The target is a bacterial spermidine synthase, with the sequence: MNERKPDADPGVAAGSRRTSFESYMRFLAEAPRDGTPVVLETETALSLHFDVLATQSFMSRRDPDRLVLGYTRTMMGFLLLHPSPARISVIGLGGGSLVKYCYRHLPATRVVAVEIDPAVIALRERFRIPPDDVRLQVVCADGAEYVRGREARPEVILVDGFLADGMPLQLGSAGFYAACHARLADDGMLVANFLASDRGMPHYLGAVRAVFGASMSVARAEDSCNYTLFAWKGPPRLPSLQTLLARARALEAVHALKLTPTARRMKRGEAVAADPDAWHALARPRDTL

The starting design is an 82-residue minibinder: MWEINPKMFKEGALDMADPNNPEKKKAFKEFEKEYDEFEKEFNEEFDEFVKEEGLEGNKELKKLLYAFMFSQLFLMHQAEKE

Computed backbone of the complex, before any changes:
């Protein structure tokens, strides 16, 4: 009874979206709404949801390490400052997109991924996240508690931690950002994913400014309503745009990332250092209804 | 977590466009054509689905379903090109 479809099944090529719509309606109707992680699997993709109408992670089955969601590609903008970090801490595992990319494409980097929900960690193999080894550890912990530890100091902390109802308060506080700053290596940086719809955005940016000073920038994320915060230890200005573009071009030879546009957005986003409300002007004028 | 409005795919591609680079300008126009063809087919099928499921009178649910299903299916469409 375990027959697979032939490799050349024309039903996929001739199929309409109707079967997909019915599958999505069934998924929406049957999925729990209590924040339990739910996986939607198709022939080509696997996606993770905590709220059935919001996507936490999306994996291509053909290329599981690819950064499919555009905001994850923008978060890799840290490469413009740290092209070969020795250590990265990732707060929020989800389906492991950032973790898998860093593990595969930054072979000298040690990655620690921190996830509070053991049910998300249990999906590790389904999302093709490698088992722990000398370069990868997945830790079940609260990210806000984890960053207060005094172990190894990463050059990069990536924050992509969300619950069904949005970013948890403990990942948006001045205390959290102060702990991240203390935990980072001397030249380290914080990269955080924010939702444009989060009404706490001015508070988060103000708290980051209080901790990192003027060494911060906000970029509109690729293909997304998300914003990416970059905050670093060191001089209160990014390198010149010319320098960033040269670095972006060099990195694009090795990474399938659009780092040239990201470099421009990061440089423009320095405006938030003088005025935390300036992030509103970073949106395109035609943001639609 | 990904915050999506289906129109952001086209706006994101426009941000990558460079009118001074002919190859990037061409790539954007090809993306725009592909997006518009996908949207047209999706809208036709989505409208039929909504009618058959009796959802015409629930505007709020239709909006949520549209945004979710469009985004998921467009991502799958893009992934199939790999």
């Amino acid at each position: 009874m375990n027959e697979r479809k032939p490799d050349a099944d024309p039903g996929v090529a001739a199929g309409s979206r109707r079967t997909s719509f019915e599958s999505y309606m069934r998924f929406l109707a049957e999925a729990p709404r209590d924040g339990t992680p739910v996986v939607l699997e198709t022939e080509t993709a696997l996606s993770l949801h905590f709220d059935v109408l919001a996507t936490q992670s999306f994996m291509s089955r053909r290329d599981p390490d690819r950064l499919v969601l555009g905001y994850t590609r923008t978060m890799m903008g840290f490469l413009l400052l740290h092209p070969s970090p020795a250590r990265i801490s990732v707060i929020g595992l989800g389906g492991g997109s950032l973790v898998k990319y860093c593990y595969r494409h930054l072979p000298a980097t040690r990655v620690v991924a921190v996830e509070i929900d053991p049910a998300v960690i249990a999906l590790r193999e389904r999302f093709r996240i490698p088992p722990d080894d000398v370069r990868l550890q997945v830790v079940c912990a609260d990210g806000a508690e984890y960053v207060r530890g005094r172990e190894a100091r990463p050059e990069v902390i990536l924050v992509d931690g969300f619950l069904a109802d949005g970013m948890p308060l403990q990942l948006g506080s001045a205390g959290f950002y102060a702990a991240c700053h203390a935990r980072l290596a001397d030249d380290g940086m914080l990269v955080a994913n924010f939702l444009a719809s989060d009404r706490g955005m001015p508070h988060y940016l103000g708290a980051v400014r209080a901790v990192f000073g003027a060494s911060m920038s906000v970029a509109r994320a690729e293909d997304s309503c998300n914003y990416t915060l970059f905050a670093w230890k060191g001089p209160p200005r990014l390198p010149s745009l010319q320098t960033l573009l040269a670095r972006a071009r060099a990195l694009e030879a090795v990474h399938a990332l659009k780092l040239t546009p990201t470099a421009r957005r990061m440089k423009r986003g320095e405006a938030v250092a003088a005025d935390p409300d300036a992030w509103h002007a970073l949106a395109r004028p035609r943001d639609t209804l | 977590m990904w915050e999506i409005n289906p129109k952001m795919f086209k706006e994101g591609a426009l941000d990558m466009a460079d009118p001074n680079n002919p190859e990037k300008k061409k790539a954007f126009k090809e993306f725009e054509k592909e997006y518009d063809e996908f949207e047209k087919e999706f809208n036709e099928e989505f409208d039929e689905f909504v009618k058959e499921e009796g959802l015409e009178g629930n505007k709020e649910l239709k909006k949520l379903l549209y945004a979710f299903m469009f985004s998921q299916l467009f991502l799958m469409h893009q992934a199939e090109k790999e």

The binder's N-terminal loop reaches in among target residues Thr55, Tyr71, Phe162 and Asn226, with helix 1 alongside. Helix 2 lies against the target helix bearing Arg17 and Phe21, while helix 3 covers a largely hydrophobic surface around the target's Tyr24, Leu28 and Phe58. All structures and outcomes here are computed predictions, and none has been confirmed by experiment. Each mutant is made from, and compared with, the best design up to that point, called the parent sequence.

The first mutant combines Glu45Trp, Leu75Pro and Met76Glu. In helix 2, Glu45 forms a salt bridge with target Arg17. In helix 3, Leu75 rests on the target's Phe58, Val68 and Leu69, and Met76 on its Ala45 and Phe58. The calculation strongly disfavors the combination, and the binder can no longer be placed reliably. A helix-breaking proline is a plausible cause, but the three effects cannot be separated.

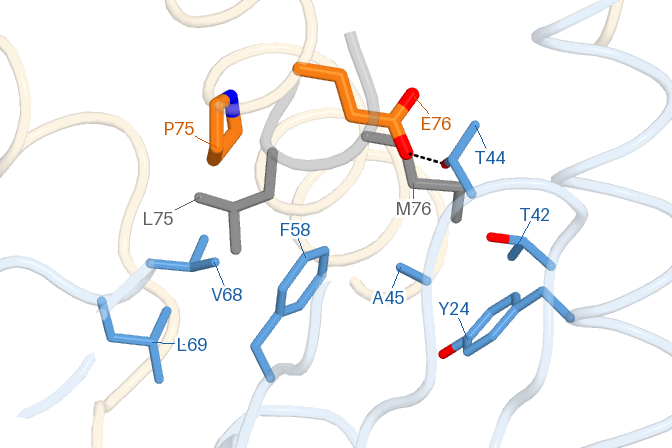
Met76Glu and Leu75Pro near target Thr44, Phe58 and Val68, with old side chains in gray, new ones in orange and target residues in blue. In every panel, a dashed line is a polar contact in that particular model; the text goes by what most predictions agree on, which may be fewer bonds.

Asp15Tyr changes a helix 1 residue that only grazes target Arg265. The calculation is indifferent, so the parent sequence stays. The tyrosine lies against the target's Arg265 and Arg284, but this added contact brings no evident benefit.

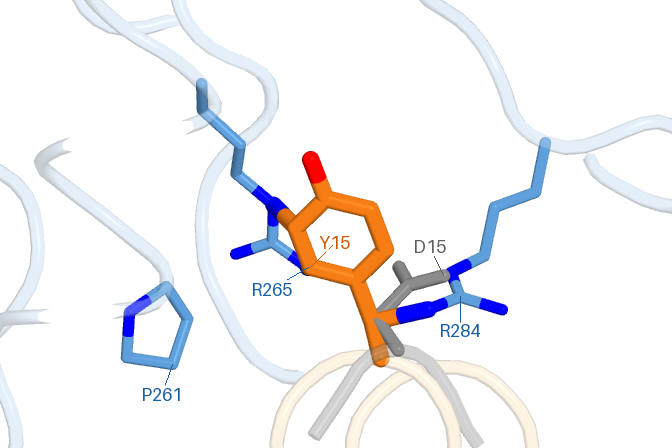
Asp15Tyr beside target Pro261, Arg265 and Arg284.

Glu52Gly removes a helix 2 side chain that pairs with target Arg18. This mutant is neither favored nor disfavored, and it is not kept. Glycine makes no lasting contact with the target, which suggests that the salt bridge contributes little, as is common for charge pairs exposed to water.

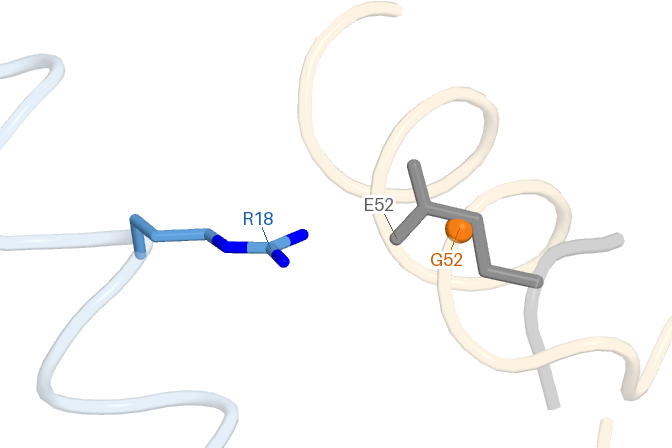
Glu52Gly and target Arg18.

Trp2Thr edits the N-terminal loop, where tryptophan touches the target's Thr55, Leu69 and Tyr71 and hydrogen bonds to its Ser224. The calculation favors the edit, and this mutant becomes the parent sequence. Threonine retains a backbone hydrogen bond with Thr55, still touches Leu69 and Tyr71, and now bonds to target Asn226. A small polar side chain may fit this spot more comfortably than the bulky indole.

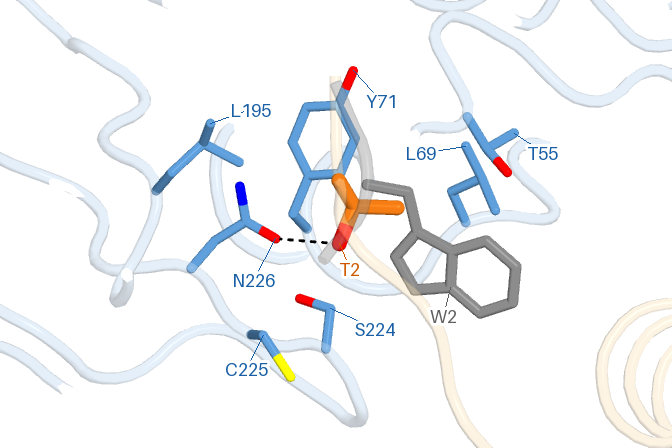
Trp2Thr among target Thr55, Leu69, Tyr71, Ser224 and Asn226.

Lys25Val, Met69Gly and Met76Glu arrive together. Lys25 in helix 2 has no regular partner, while in helix 3 Met69 touches the target's Phe21 and Tyr24, and Met76 its Thr44, Ala45, Phe58 and Ser60. The set is favored, and all three edits carry forward. Val25 makes no stable contact in this model, and Gly69 only brushes Tyr24. Glu76 hydrogen bonds to target Thr42 and Thr44 while staying against Ala45 and Phe58. Pairing a carboxylate with those hydroxyls could explain the gain, though this mutant isolates none of its edits.

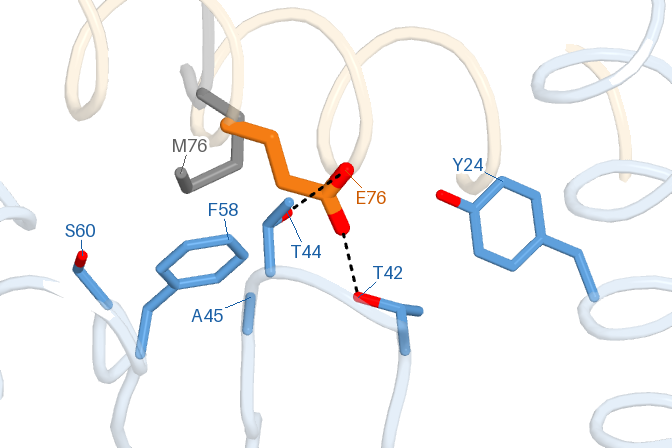
Met76Glu with target Thr42, Thr44, Ala45, Phe58 and Ser60.

Phe38Gln replaces a helix 2 ring that lightly touches target Arg17. It is disfavored by the calculation. Glutamine does hydrogen bond to Arg17, but apparently that cannot replace what the ring provides, perhaps including packing within the binder itself.

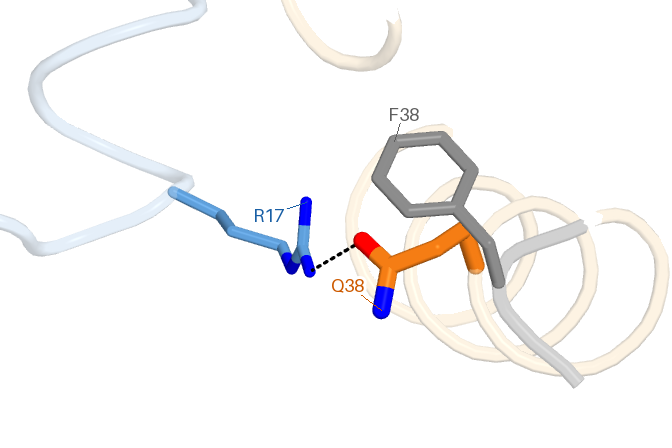
Phe38Gln next to target Arg17.

Lys24Asp reverses a charge in helix 2, where the lysine sits close to the positively charged target Arg264. The calculation favors this mutant, making it the new parent sequence. Aspartate finds no steady partner, so the likely benefit is relief from repulsion. Elsewhere, the binder's Ala17 and Pro19 gain contact with target Arg286.

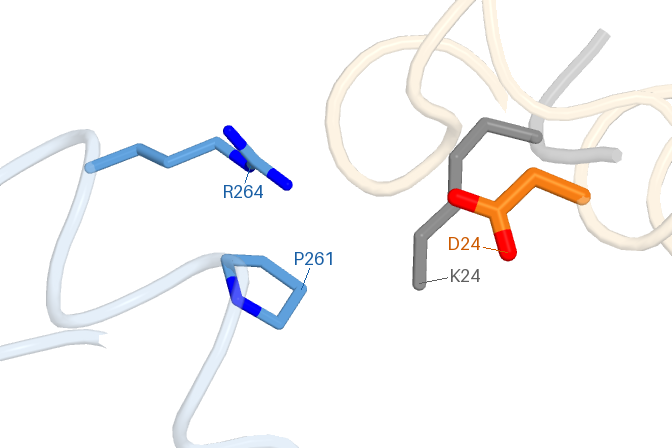
Lys24Asp near target Pro261 and Arg264.

In Phe49Glu, the original helix 2 ring lies across the target's Arg18, Phe21, Glu22 and Met25. The edit comes out disfavored. Glutamate keeps only the Phe21 contact, and it probably suffers both from covering less hydrophobic surface and from bringing a negative charge near Glu22.

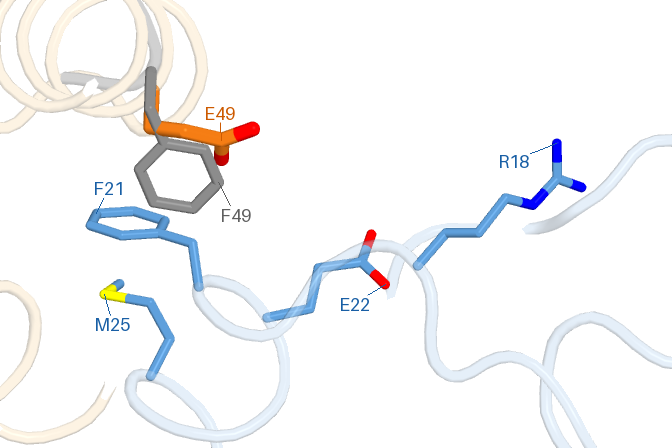
Phe49Glu against target Arg18, Phe21, Glu22 and Met25.

Leu14Asn alters a helix 1 leucine that nestles against the target's tail, from Pro285 to Leu289, and bonds through its backbone to Arg286. The calculation disfavors the change. Asparagine has no persistent hold on the tail. Since the two side chains are similar in size, hydrophobic character seems to be what matters.

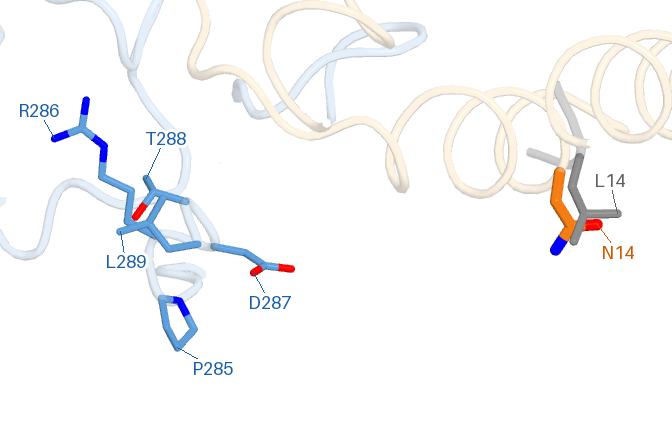
Leu14Asn beside the target segment from Pro285 to Leu289.

Ala79Ile enlarges a residue near the end of helix 3 whose backbone hydrogen bonds to target Arg66. The result is about level with the parent sequence, which is retained. Isoleucine preserves that bond and reaches the target's Thr44, Ser60, Arg66 and Val68. Losses elsewhere, including the contact between binder Glu76 and target Phe58, may offset the extra packing.

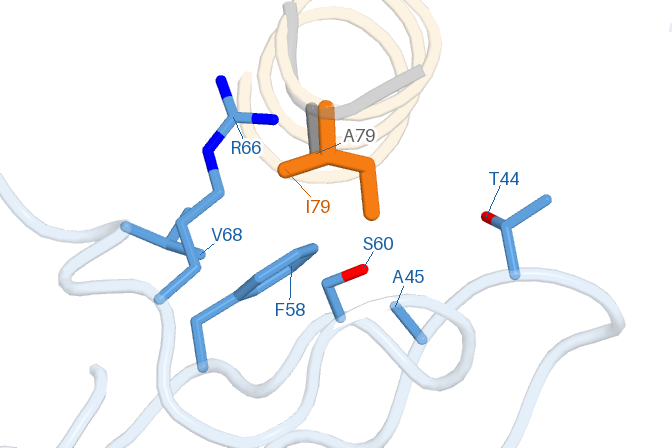
Ala79Ile among target Thr44, Phe58, Ser60, Arg66 and Val68.

The next mutant carries Glu3Val, Gly12Phe and Glu45Met. Glu3 in the N-terminal loop hydrogen bonds to target Ser197, Gly12 in helix 1 skims target Asp223 and Arg265, and Glu45 pairs with target Arg17 while touching Phe21. Together the edits are disfavored. Val3 now meets the target's Ala54 and the backbone of its Cys225, Phe12 its Glu222 and Asp223, and Met45 its Arg17, Arg18 and Phe21. The lost polar interactions, along with binder Ile4 letting go of target Leu53, may outweigh these gains, but no single edit can be blamed.

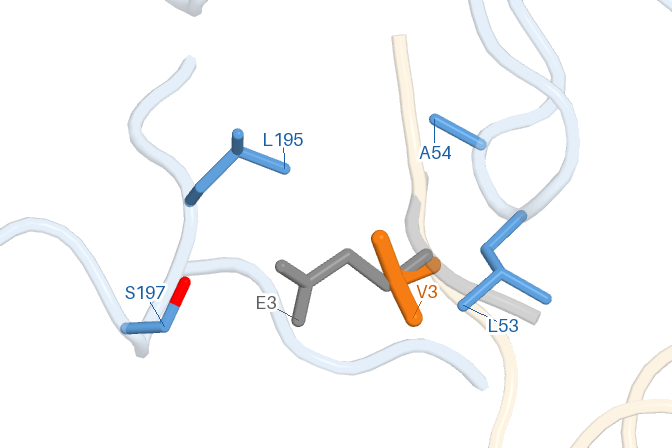
Glu3Val with target Leu53, Ala54, Leu195 and Ser197.

Ala79Tyr returns to the alanine whose backbone bonds to target Arg66. This substitution is disfavored by the calculation. Tyrosine hydrogen bonds to the backbone of target Thr44 and touches its Phe58, Ser60, Arg66 and Val68, so the local contacts do not explain the result. The site may accommodate isoleucine yet be strained by a large ring.

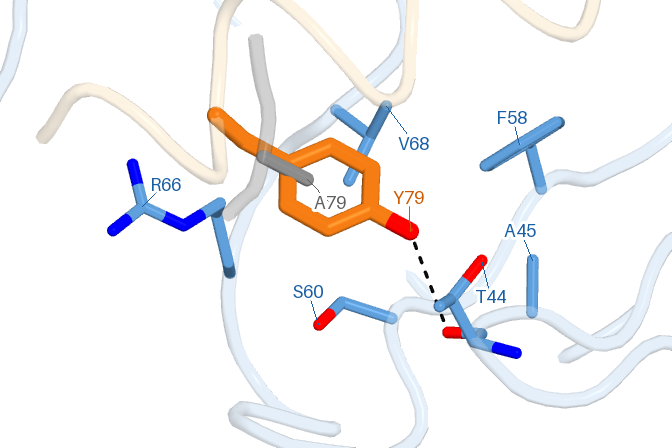
Ala79Tyr surrounded by target Thr44, Phe58, Ser60, Arg66 and Val68.

Phe46Asp swaps out a helix 2 ring that rests on target Phe21. The calculation disfavors it. Aspartate forms a salt bridge with target Arg18, but the ring contact disappears, and the neighboring binder Glu45 also comes off Phe21. A charge pair appears to be a poor trade for hydrophobic packing here.

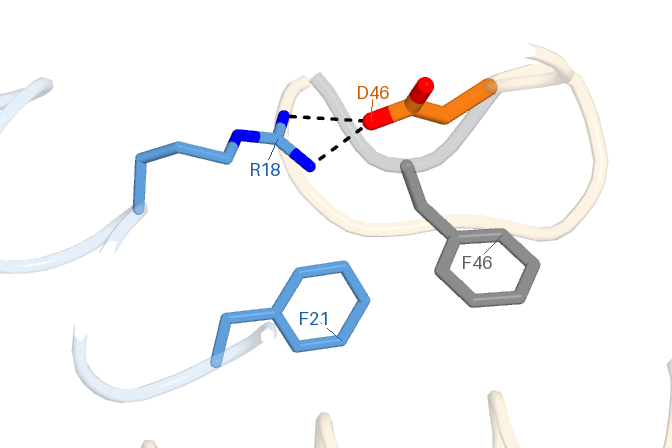
Phe46Asp near target Arg18 and Phe21.

Asp15Pro revisits the helix 1 aspartate, which in the current parent sequence has a salt bridge to target Arg265. The mutant is disfavored. Proline makes only glancing contact with nearby target arginines, and binder Leu14 loses its grip on target Arg286. Because tyrosine is tolerated here in an earlier parent sequence, distortion of the helix is a likelier cause than loss of charge alone.

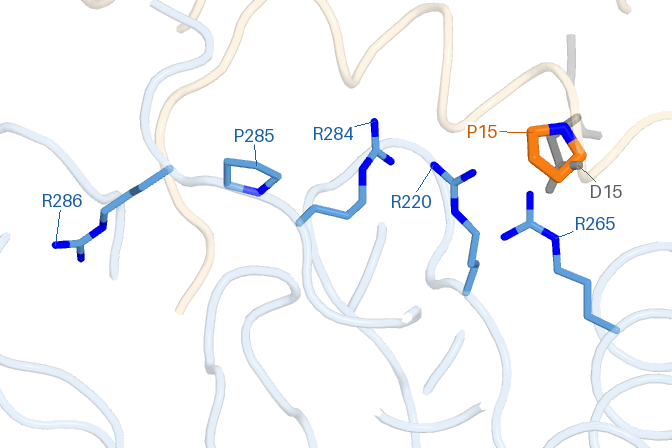
Asp15Pro with target Arg220, Arg265, Arg284, Pro285 and Arg286.

Glu76Val changes the helix 3 glutamate that bonds to the target's Thr42 and Thr44 and lies on its Ala45 and Phe58. The calculation disfavors this by a wide margin. Valine keeps only the contact with Phe58. Losing the hydrogen bonds probably accounts for much of the drop, and valine's short, branched shape is also less suited to a helix.

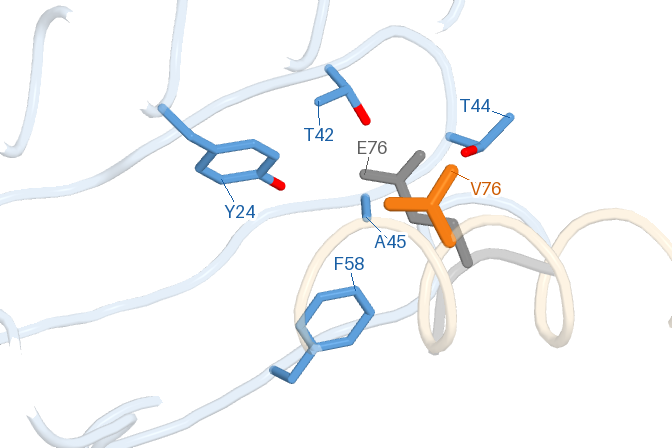
Glu76Val facing target Thr42, Thr44, Ala45 and Phe58.

Phe38Met replaces the helix 2 ring that now leans on target Arg17. The edit is disfavored. Methionine makes no sustained target contact. With glutamine also falling short at this position, the flat aromatic shape seems to offer something that a flexible chain, polar or hydrophobic, does not.

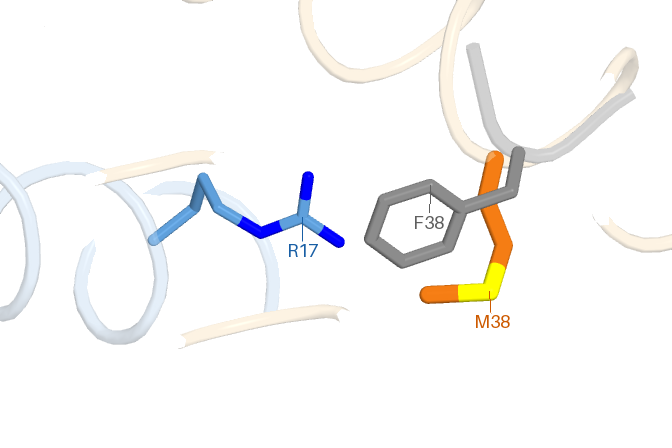
Phe38Met beside target Arg17.

Ile4Val shortens an N-terminal loop residue that touches the target's Leu53 and Ala54 and pairs backbone to backbone with Leu53. The calculation shows no real preference, and the parent sequence stands. Valine makes the same contacts, suggesting that isoleucine's extra carbon is dispensable.

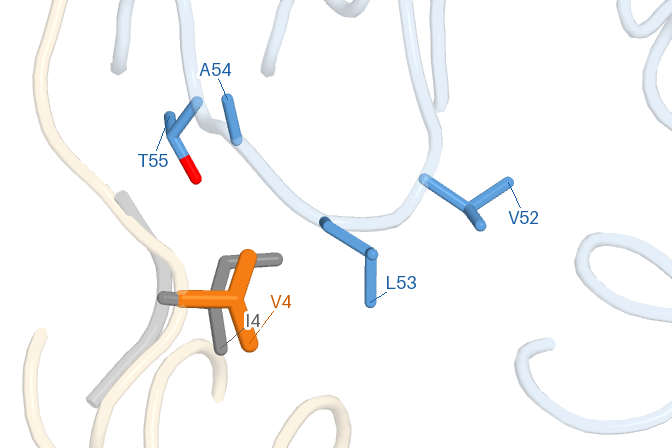
Ile4Val along target Val52, Leu53, Ala54 and Thr55.

The best design overall carries Trp2Thr, Lys24Asp, Lys25Val, Met69Gly and Met76Glu, and the calculation strongly favors it over the start. Its sequence is: MTEINPKMFKEGALDMADPNNPEDVKAFKEFEKEYDEFEKEFNEEFDEFVKEEGLEGNKELKKLLYAFGFSQLFLEHQAEKE

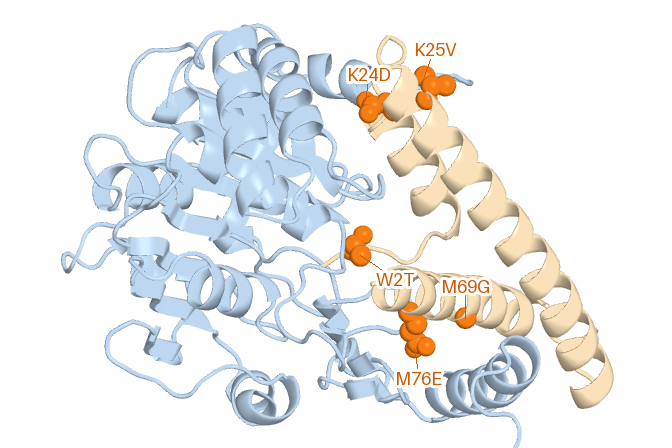
The whole final complex, with the target in pale blue, the binder in pale orange and side chains that differ from the start as orange spheres.

The predictions favor a binder that combines hydrophobic coverage with well-placed polar groups. The clearest polar requirement is at binder position 76, where glutamate reaches target Thr42 and Thr44 while lying against Phe58. In the N-terminal loop, which pairs with the target's backbone, threonine is preferred to tryptophan at position 2, and either isoleucine or valine serves at position 4. At position 24, near target Arg264, an acidic side chain is favored over a basic one.

For packing, the predictions favor leucine at binder position 14 against the target's tail, and phenylalanines at 38, 46 and 49 along the target helix bearing Arg17 and Phe21. The binder's Leu65, Phe68, Leu73 and Leu75 also line the modelled interface, though none is varied alone. The changes to avoid are trading these kinds of hydrophobic contact for polar ones, putting proline into the helices, and placing a residue as bulky as tyrosine at position 79. Extra contacts do not by themselves improve predicted binding, so each needs weighing against what it displaces.